The site on this Streptococcus phage protein posed a mixed chemical problem. Its strands and loops offered aliphatic and aromatic side chains to be covered, but these lay beside acidic and basic residues and backbone groups that needed either water or a polar partner. The binder was a 124-residue nanobody, numbered here sequentially along its chain rather than by an antibody scheme. All structures and binding outcomes below were computed by a structure prediction model, and none was measured.

Target sequence: MRFADRVDLVAVTKERYDPDLGEYVGKDEQSLRVPAYVMDMSLDRQKLVYGEFKKDTKTVFLKRKPSFVFSKILYKGKPYKVTAEKQSDTVFYLEGDDSLG

Starting nanobody: DVQLVESGGGLVQPGGSLRLSCAYSGSSGYLLRVDWYRQAPGKERELVAGIIHRIPTGADSTNYADSVKGRFTISRDSAKNTVYLQMNSLKPEDTAVYYCNAGYSTYSGGENYWGQGTQVTVSS

A model of the two together, with the target as the first chain:
């Protein structure tokens, strides 16, 4: 397997409430760009993972096990959320996260 | 379950020192930051200091409220799963309940947890 793609693994914290402003501030994000192999998810895999066909799904294979936990991946500038069902320490199922908030 | 336990509070004279501890356990997520907050009677809870674990290097970045800069130092001992707040040159206006808040990165997003707090009283 050739890891010719690049993805950004994004770790986030929750927003913090600032009582002086009376509002939530500061969501911290950190990212690390890593080698990967990214492919479209097959229709059979989509049915298995989601129970339906979904637009813009990917399977990502990472070259190495990450040393941290992330909830989002950027691929070609587009955000994808990680599906809760994890295939392995280096293989993740992704669903596009840019359509609507 | 995630647990945060603060300790080290007490009664101290102005100009004195205390070291607070925040022991964290029980998360399957990745600890990204710990903040210390304080709440004085009749006032809103305010941020005092924060420490961020930087990926991938693991080095820490720190930040402080202006009112405590140069007097308070936040630090982390990962081997003991504990974050410290060293408080020097304490003033009566530092009297408050001090709380730690831990921010974790999980596969579902960010999660934050609070401790129950520890009382610090600075009085002559």
């Amino acid at each position: 397997m050739r890891f010719a793609d690049r993805v950004d693994l994004v770790a986030v914290t929750k927003e913090r409430y600032d009582p002086d402003l009376g509002e939530y501030v500061g969501k911290d994000e950190q990212s690390l760009r890593v080698p990967a192999y990214v492919m479209d998810m097959s229709l059979d895999r989509q049915k298995l993972v989601y129970g339906e066909f979904k637009k813009d799904t990917k399977t990502v294979f990472l070259k190495r096990k990450p040393s941290f936990v992330f909830s989002k991946i950027l691929y070609k500038g587009k955000p994808y959320k990680v599906t809760a069902e994890k295939q392995s320490d280096t293989v993740f199922y992704l669903e596009g996260d840019d359509s609507l908030g | 379950d995630v647990q945060l336990v603060e300790s080290g509070g007490g009664l101290v004279q102005p100009g004195g020192s205390l070291r607070l501890s925040c022991a964290y356990s029980g998360s399957s997520g990745y600890l990204l930051r710990v903040d210390w907050y304080r709440q004085a009677p009749g006032k809103e809870r305010e941020l005092v200091a924060g420490i961020i674990h930087r990926i991938p290097t693991g080095a820490d970045s720190t930040n402080y409220a202006d009112s405590v800069k140069g007097r308070f130092t936040i630090s982390r001992d990962s081997a003991k799963n504990t974050v410290y707040l060293q408080m020097n040159s304490l003033k009566p206006e530092d009297t408050a309940v001090y709380y730690c808040n831990a921010g974790y990165s999980t596969y579902s997003g960010g999660e934050n947890y609070w401790g129950q707090g520890t009382q610090v009283t600075v009085s002559s």

In the starting complex, CDR1 lay against target A11 to T13 and S67 to V69, CDR2 met target Q30, L32 and F68, and CDR3 extended from target A11 to F92. Each design was made from the best one so far, termed the parent, and compared with it.

The first design combined R54Y and P56L in CDR2, and per the model, binding moved upward. Binder position 54 only grazed target Q30, whether as arginine or tyrosine. P56 had rested against target L32, which L56 contacted more lightly. These contacts did not explain the gain, and neither mutation could be credited alone. The double mutant became the parent.

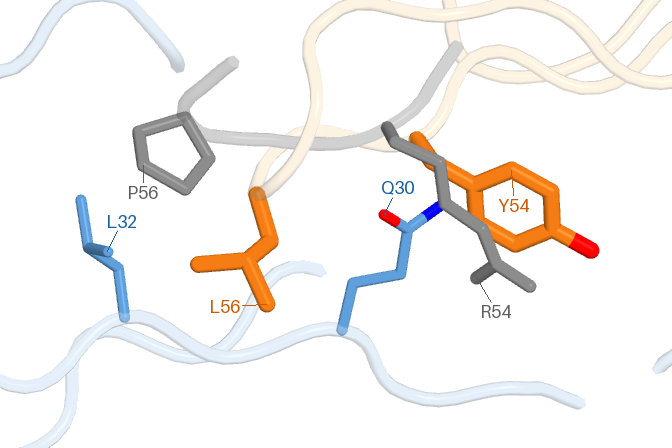
R54Y and P56L are shown with target Q30 and L32, with old side chains in gray, new ones in orange and target residues in blue. These views use one predicted model apiece and draw its polar contacts as dashes; the text goes by what most predictions agree on, which may be fewer bonds.

The Y107E mutant, in CDR3, looked about equal to the parent in predicted binding. The tyrosine had covered target V69, F70, V82, K86 and F92, whereas the glutamate kept only K86, through a salt bridge. The charge pair may have offset the lost nonpolar contact. Y107 was retained.

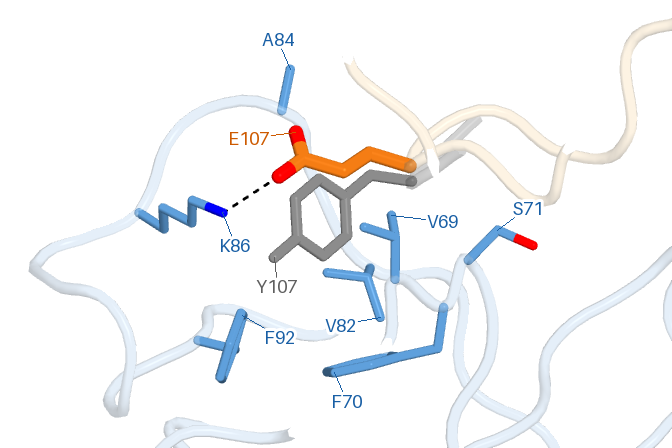
Y107E is shown with target V69, F70, V82, K86 and F92.

G29N, in CDR1, gave what was probably a worse binder by prediction. Both residues made only marginal contact with target V69, while elsewhere binder S105 lost its hydrogen bond to the backbone of target V12. Glycine may have allowed a loop shape less accessible to asparagine, and it was kept.

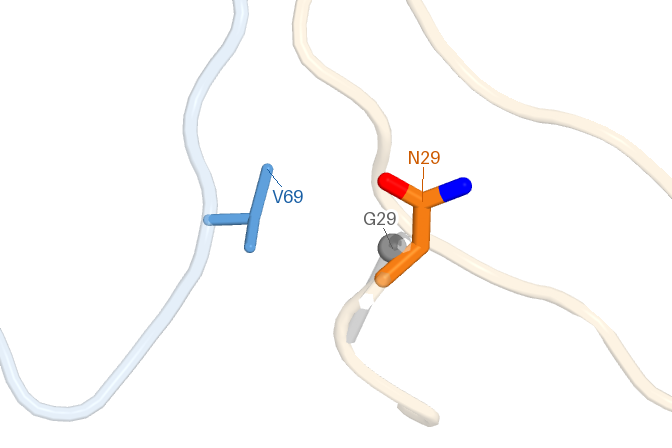
G29N is shown with target V69.

With N112Q in CDR3, the predicted affinity stayed about where it was. The longer amide preserved the hydrogen bond to the backbone of target E15 and added contact with target R16. Either amide appeared able to serve the backbone, and the parent was unchanged.

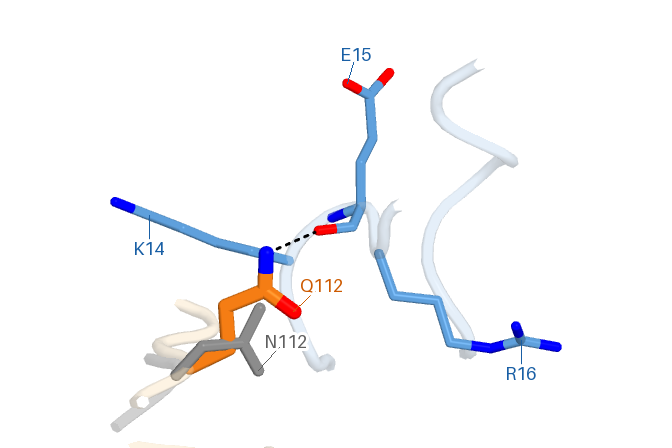
N112Q is shown with target K14, E15 and R16.

Modelled binding after I55L, in CDR2, moved neither up nor down. Like isoleucine, leucine lay against target Q30 and F68 and hydrogen-bonded to Q30 through its backbone. It also reached target L32, to no evident benefit. The site seemed to accept either branched aliphatic residue, and I55 stayed.

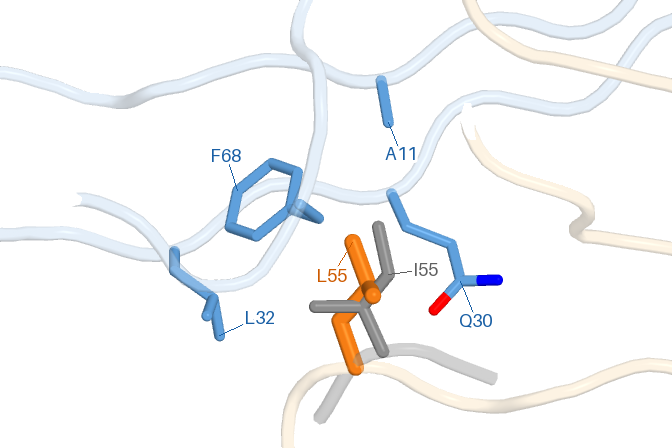
I55L is shown with target A11, Q30, L32 and F68.

The Y30N mutant, in CDR1, looked like a large step backward in the prediction. Y30 had rested on target F68 and V69, and with asparagine the model could no longer place the binder reliably. A small polar amide was presumably a poor substitute for an aromatic ring on this nonpolar loop. The mutation was discarded.

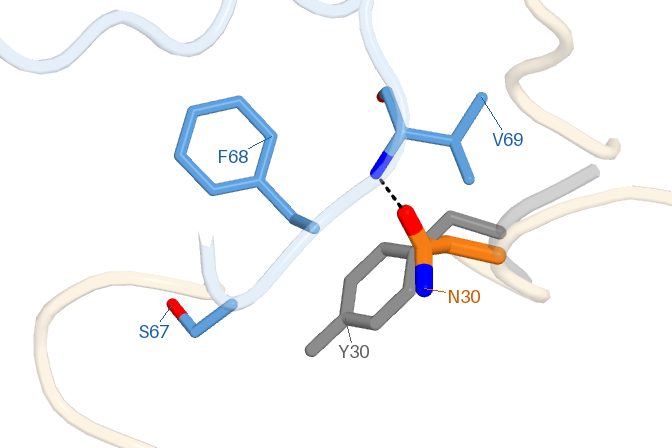
Y30N is shown with target S67, F68 and V69.

Y54F was computed to be a roughly neutral change. Both rings sat at the edge of the interface, just brushing target Q30, which suggested that the hydroxyl contributed little. The parent kept Y54.

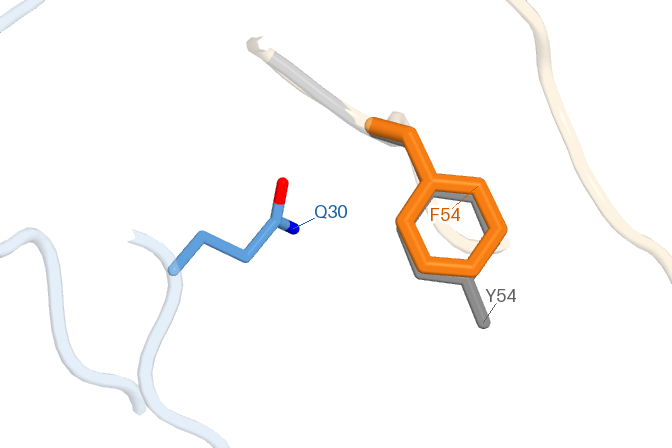
Y54F is shown with target Q30.

With R33P in CDR1, the predicted affinity fell. The mutation removed a positive charge close to target R16 and placed proline against target T13. However, the binder shifted on the target, and S105 lost its hydrogen bond to the backbone of target V12. Proline's backbone restriction may have cost more than any relief of repulsion returned, and R33 remained.

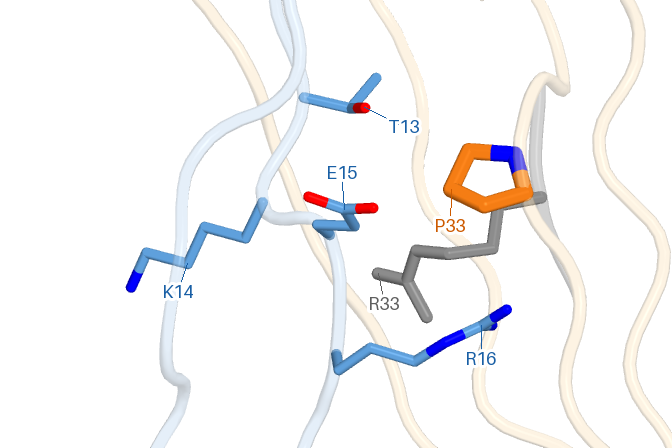
R33P is shown with target T13, K14, E15 and R16.

Per the model, binding after G110K in CDR3 moved sharply downward. The glycine had skimmed target V12, T13, K14 and S71. Lysine pressed against the first three and formed a salt bridge with target E15. Elsewhere, binder Y37 met target Y17, but binder D35 lost its salt bridge with target R16. The side chain may have pushed the loop out of a close fit, and it was not adopted.

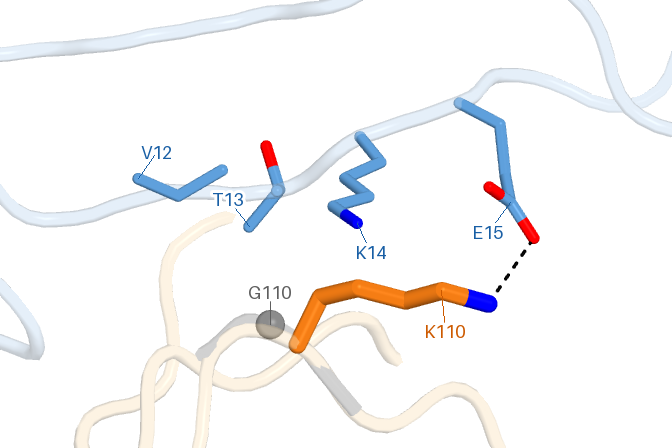
G110K is shown with target V12, T13, K14 and E15.

The T106H mutant, also in CDR3, looked level with the parent in modelled binding. This position hydrogen-bonded to target S71 through its backbone, an interaction that both residues could supply. T106 was left in place.

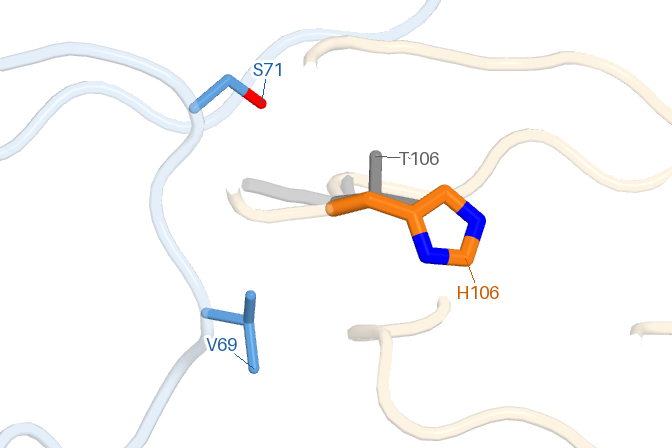
T106H is shown with target V69 and S71.

G110D was predicted to yield a worse binder. Aspartate lay against target V12, T13 and K14, where glycine had made only light contact. Binder L47 and N63 newly engaged target R16, and the backbone of binder D66 bonded to target D20, without rescuing the design. Since both charges had fared poorly here, space or backbone geometry seemed a likelier constraint than charge. G110 was kept.

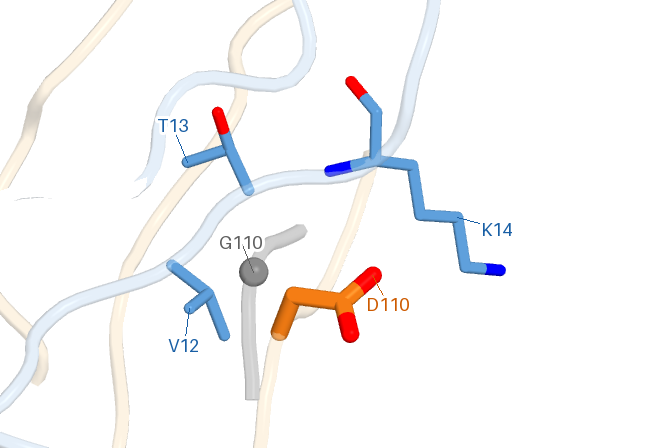
G110D is shown with target V12, T13 and K14.

With G29P, the computed affinity dropped. Proline contacted target S67 in place of the glycine's slight touch on target V69. Together with G29N, this suggested that the turn preceding binder Y30 relied on glycine's conformational freedom. The parent stood.

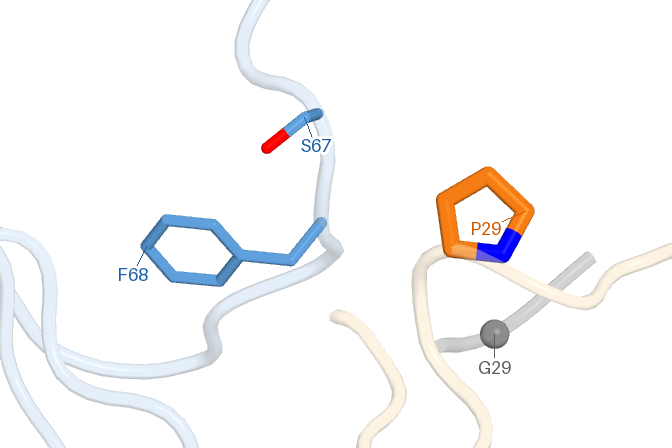
G29P is shown with target S67 and F68, with the old binder laid onto the new pose.

Modelled binding after G110V moved far below that of the parent. Valine sat against target V12 but gave up the glycine's light contacts with T13, K14 and S71. A nonpolar side chain thus offered no remedy, consistent with a position best served by having none. This design was also set aside.

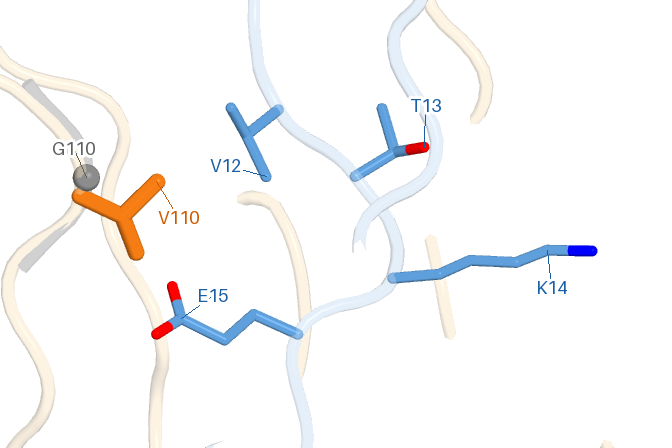
G110V is shown with target V12, T13, K14 and E15.

The Y104I mutant, in CDR3, looked like an improvement in the prediction. Tyrosine had grazed target V12, and isoleucine grazed both V12 and T13. Elsewhere, binder I55 gained contact with target L32 and binder N101 with target R16, so the smaller residue may have helped indirectly by letting the binder settle differently. The bond from binder S105 to the backbone of target V12 was lost here too, so its loss alone need not have caused the earlier declines. This design became the parent.

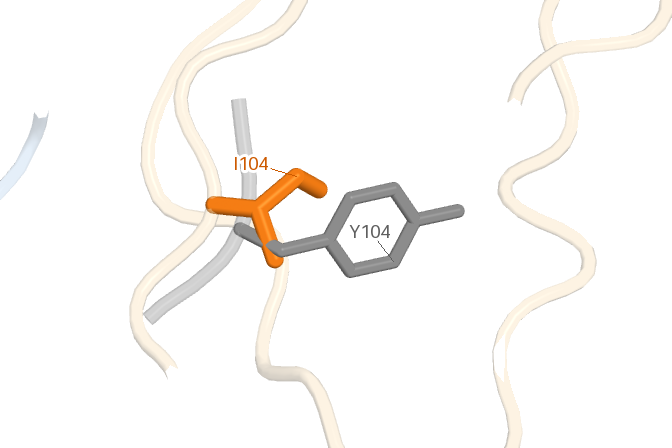
Y104I is shown, with no target residue close enough to be drawn.

L32Q, in the binder's CDR1, probably weakened binding according to the model. Glutamine kept the leucine's contact with target T13, but binder S105 lost contact with target A11, while binder W114 gained one with target P19. A nonpolar residue may have better supported the fit around A11 and T13, and leucine was retained.

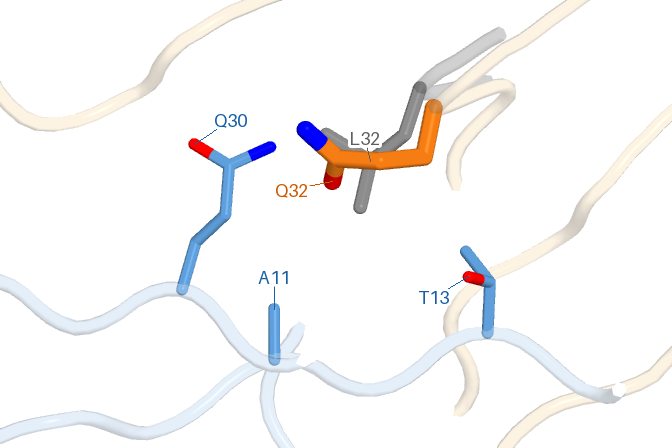
Binder L32Q is shown with target A11, T13 and Q30.

With H53R in CDR2, the predicted affinity rose. The backbone hydrogen bond to target Q30 persisted, and the changes lay elsewhere. Binder R33 no longer sat near the like charge of target R16 and instead bonded to the backbone of target K27, while binder L32 gained contact with target A11. Target R16 exchanged its salt bridge with binder D35 and hydrogen bond with binder Y37 for a salt bridge with binder D1. The benefit may have come from this rearrangement, although the contacts did not reveal how arginine prompted it. The design became the parent.

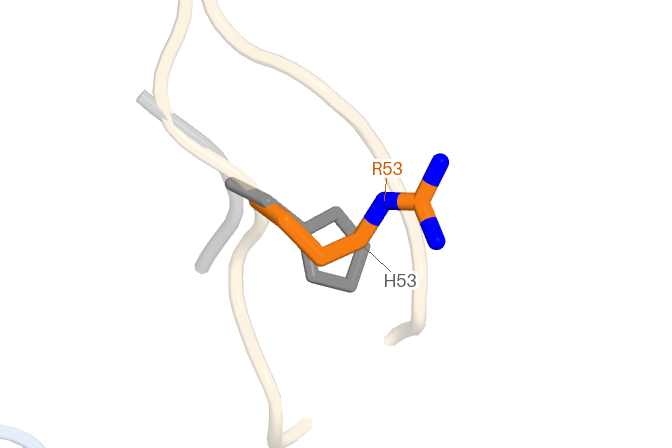
H53R is shown, with no target residue close enough to be drawn.

Y30P and R53F were introduced together, and per the model, binding moved steeply downward. Y30 had covered target F68 and V69, and the R53 backbone had bonded to target Q30, but the double mutant could not be positioned with confidence. Loss of the ring at position 30 was a plausible cause given Y30N, although the two mutations were not separated. Neither was carried forward.

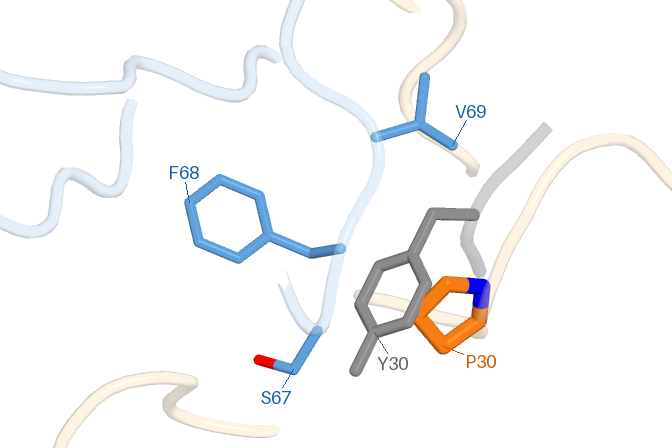
Y30P is shown with target S67, F68 and V69.

The best design overall carried H53R, R54Y, P56L and Y104I. It was predicted to bind far better than the starting nanobody, with a confidently modelled interface.

Final nanobody: DVQLVESGGGLVQPGGSLRLSCAYSGSSGYLLRVDWYRQAPGKERELVAGIIRYILTGADSTNYADSVKGRFTISRDSAKNTVYLQMNSLKPEDTAVYYCNAGISTYSGGENYWGQGTQVTVSS

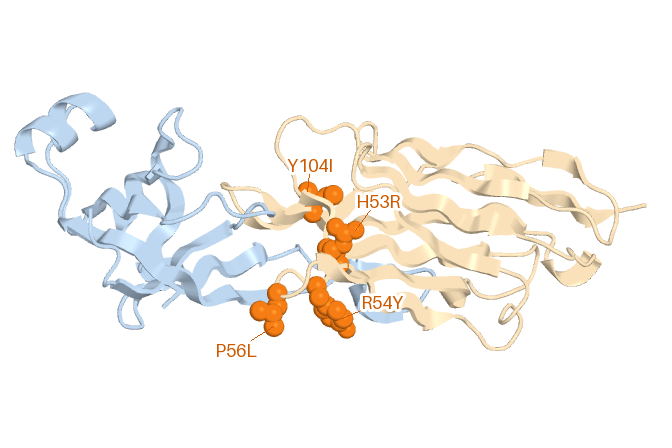
The whole final complex is shown with the target in pale blue, the binder in pale orange and the side chains that differ from the start as orange spheres.

For this target, the predictions favored nonpolar cover of the F68 and V69 loop, supplied by aromatic binder Y30 and a branched aliphatic residue at position 55, with binder L32 against target A11 and T13. Binder Y107 covered target V69, F70 and F92, though a glutamate paired with target K86 did about as well. Polar anchoring came from the binder backbone at 53 and 55 to target Q30 and at 106 to target S71, and from S105, E111 and an amide at 112 to the target backbone. In the final model, framework D1 paired with target R16 and R45 with target D18 and D20, while Y37 and W114 added surface contact, although these positions were never varied. The predictions also favored arginine at 53, isoleucine at 104, and an aromatic 54 together with leucine at 56, none of which made substantial side-chain contact when introduced. They disfavored replacing glycine at 29 or 110, removing the ring at 30, and placing glutamine at 32 or proline at 33, even where the new residue added contacts.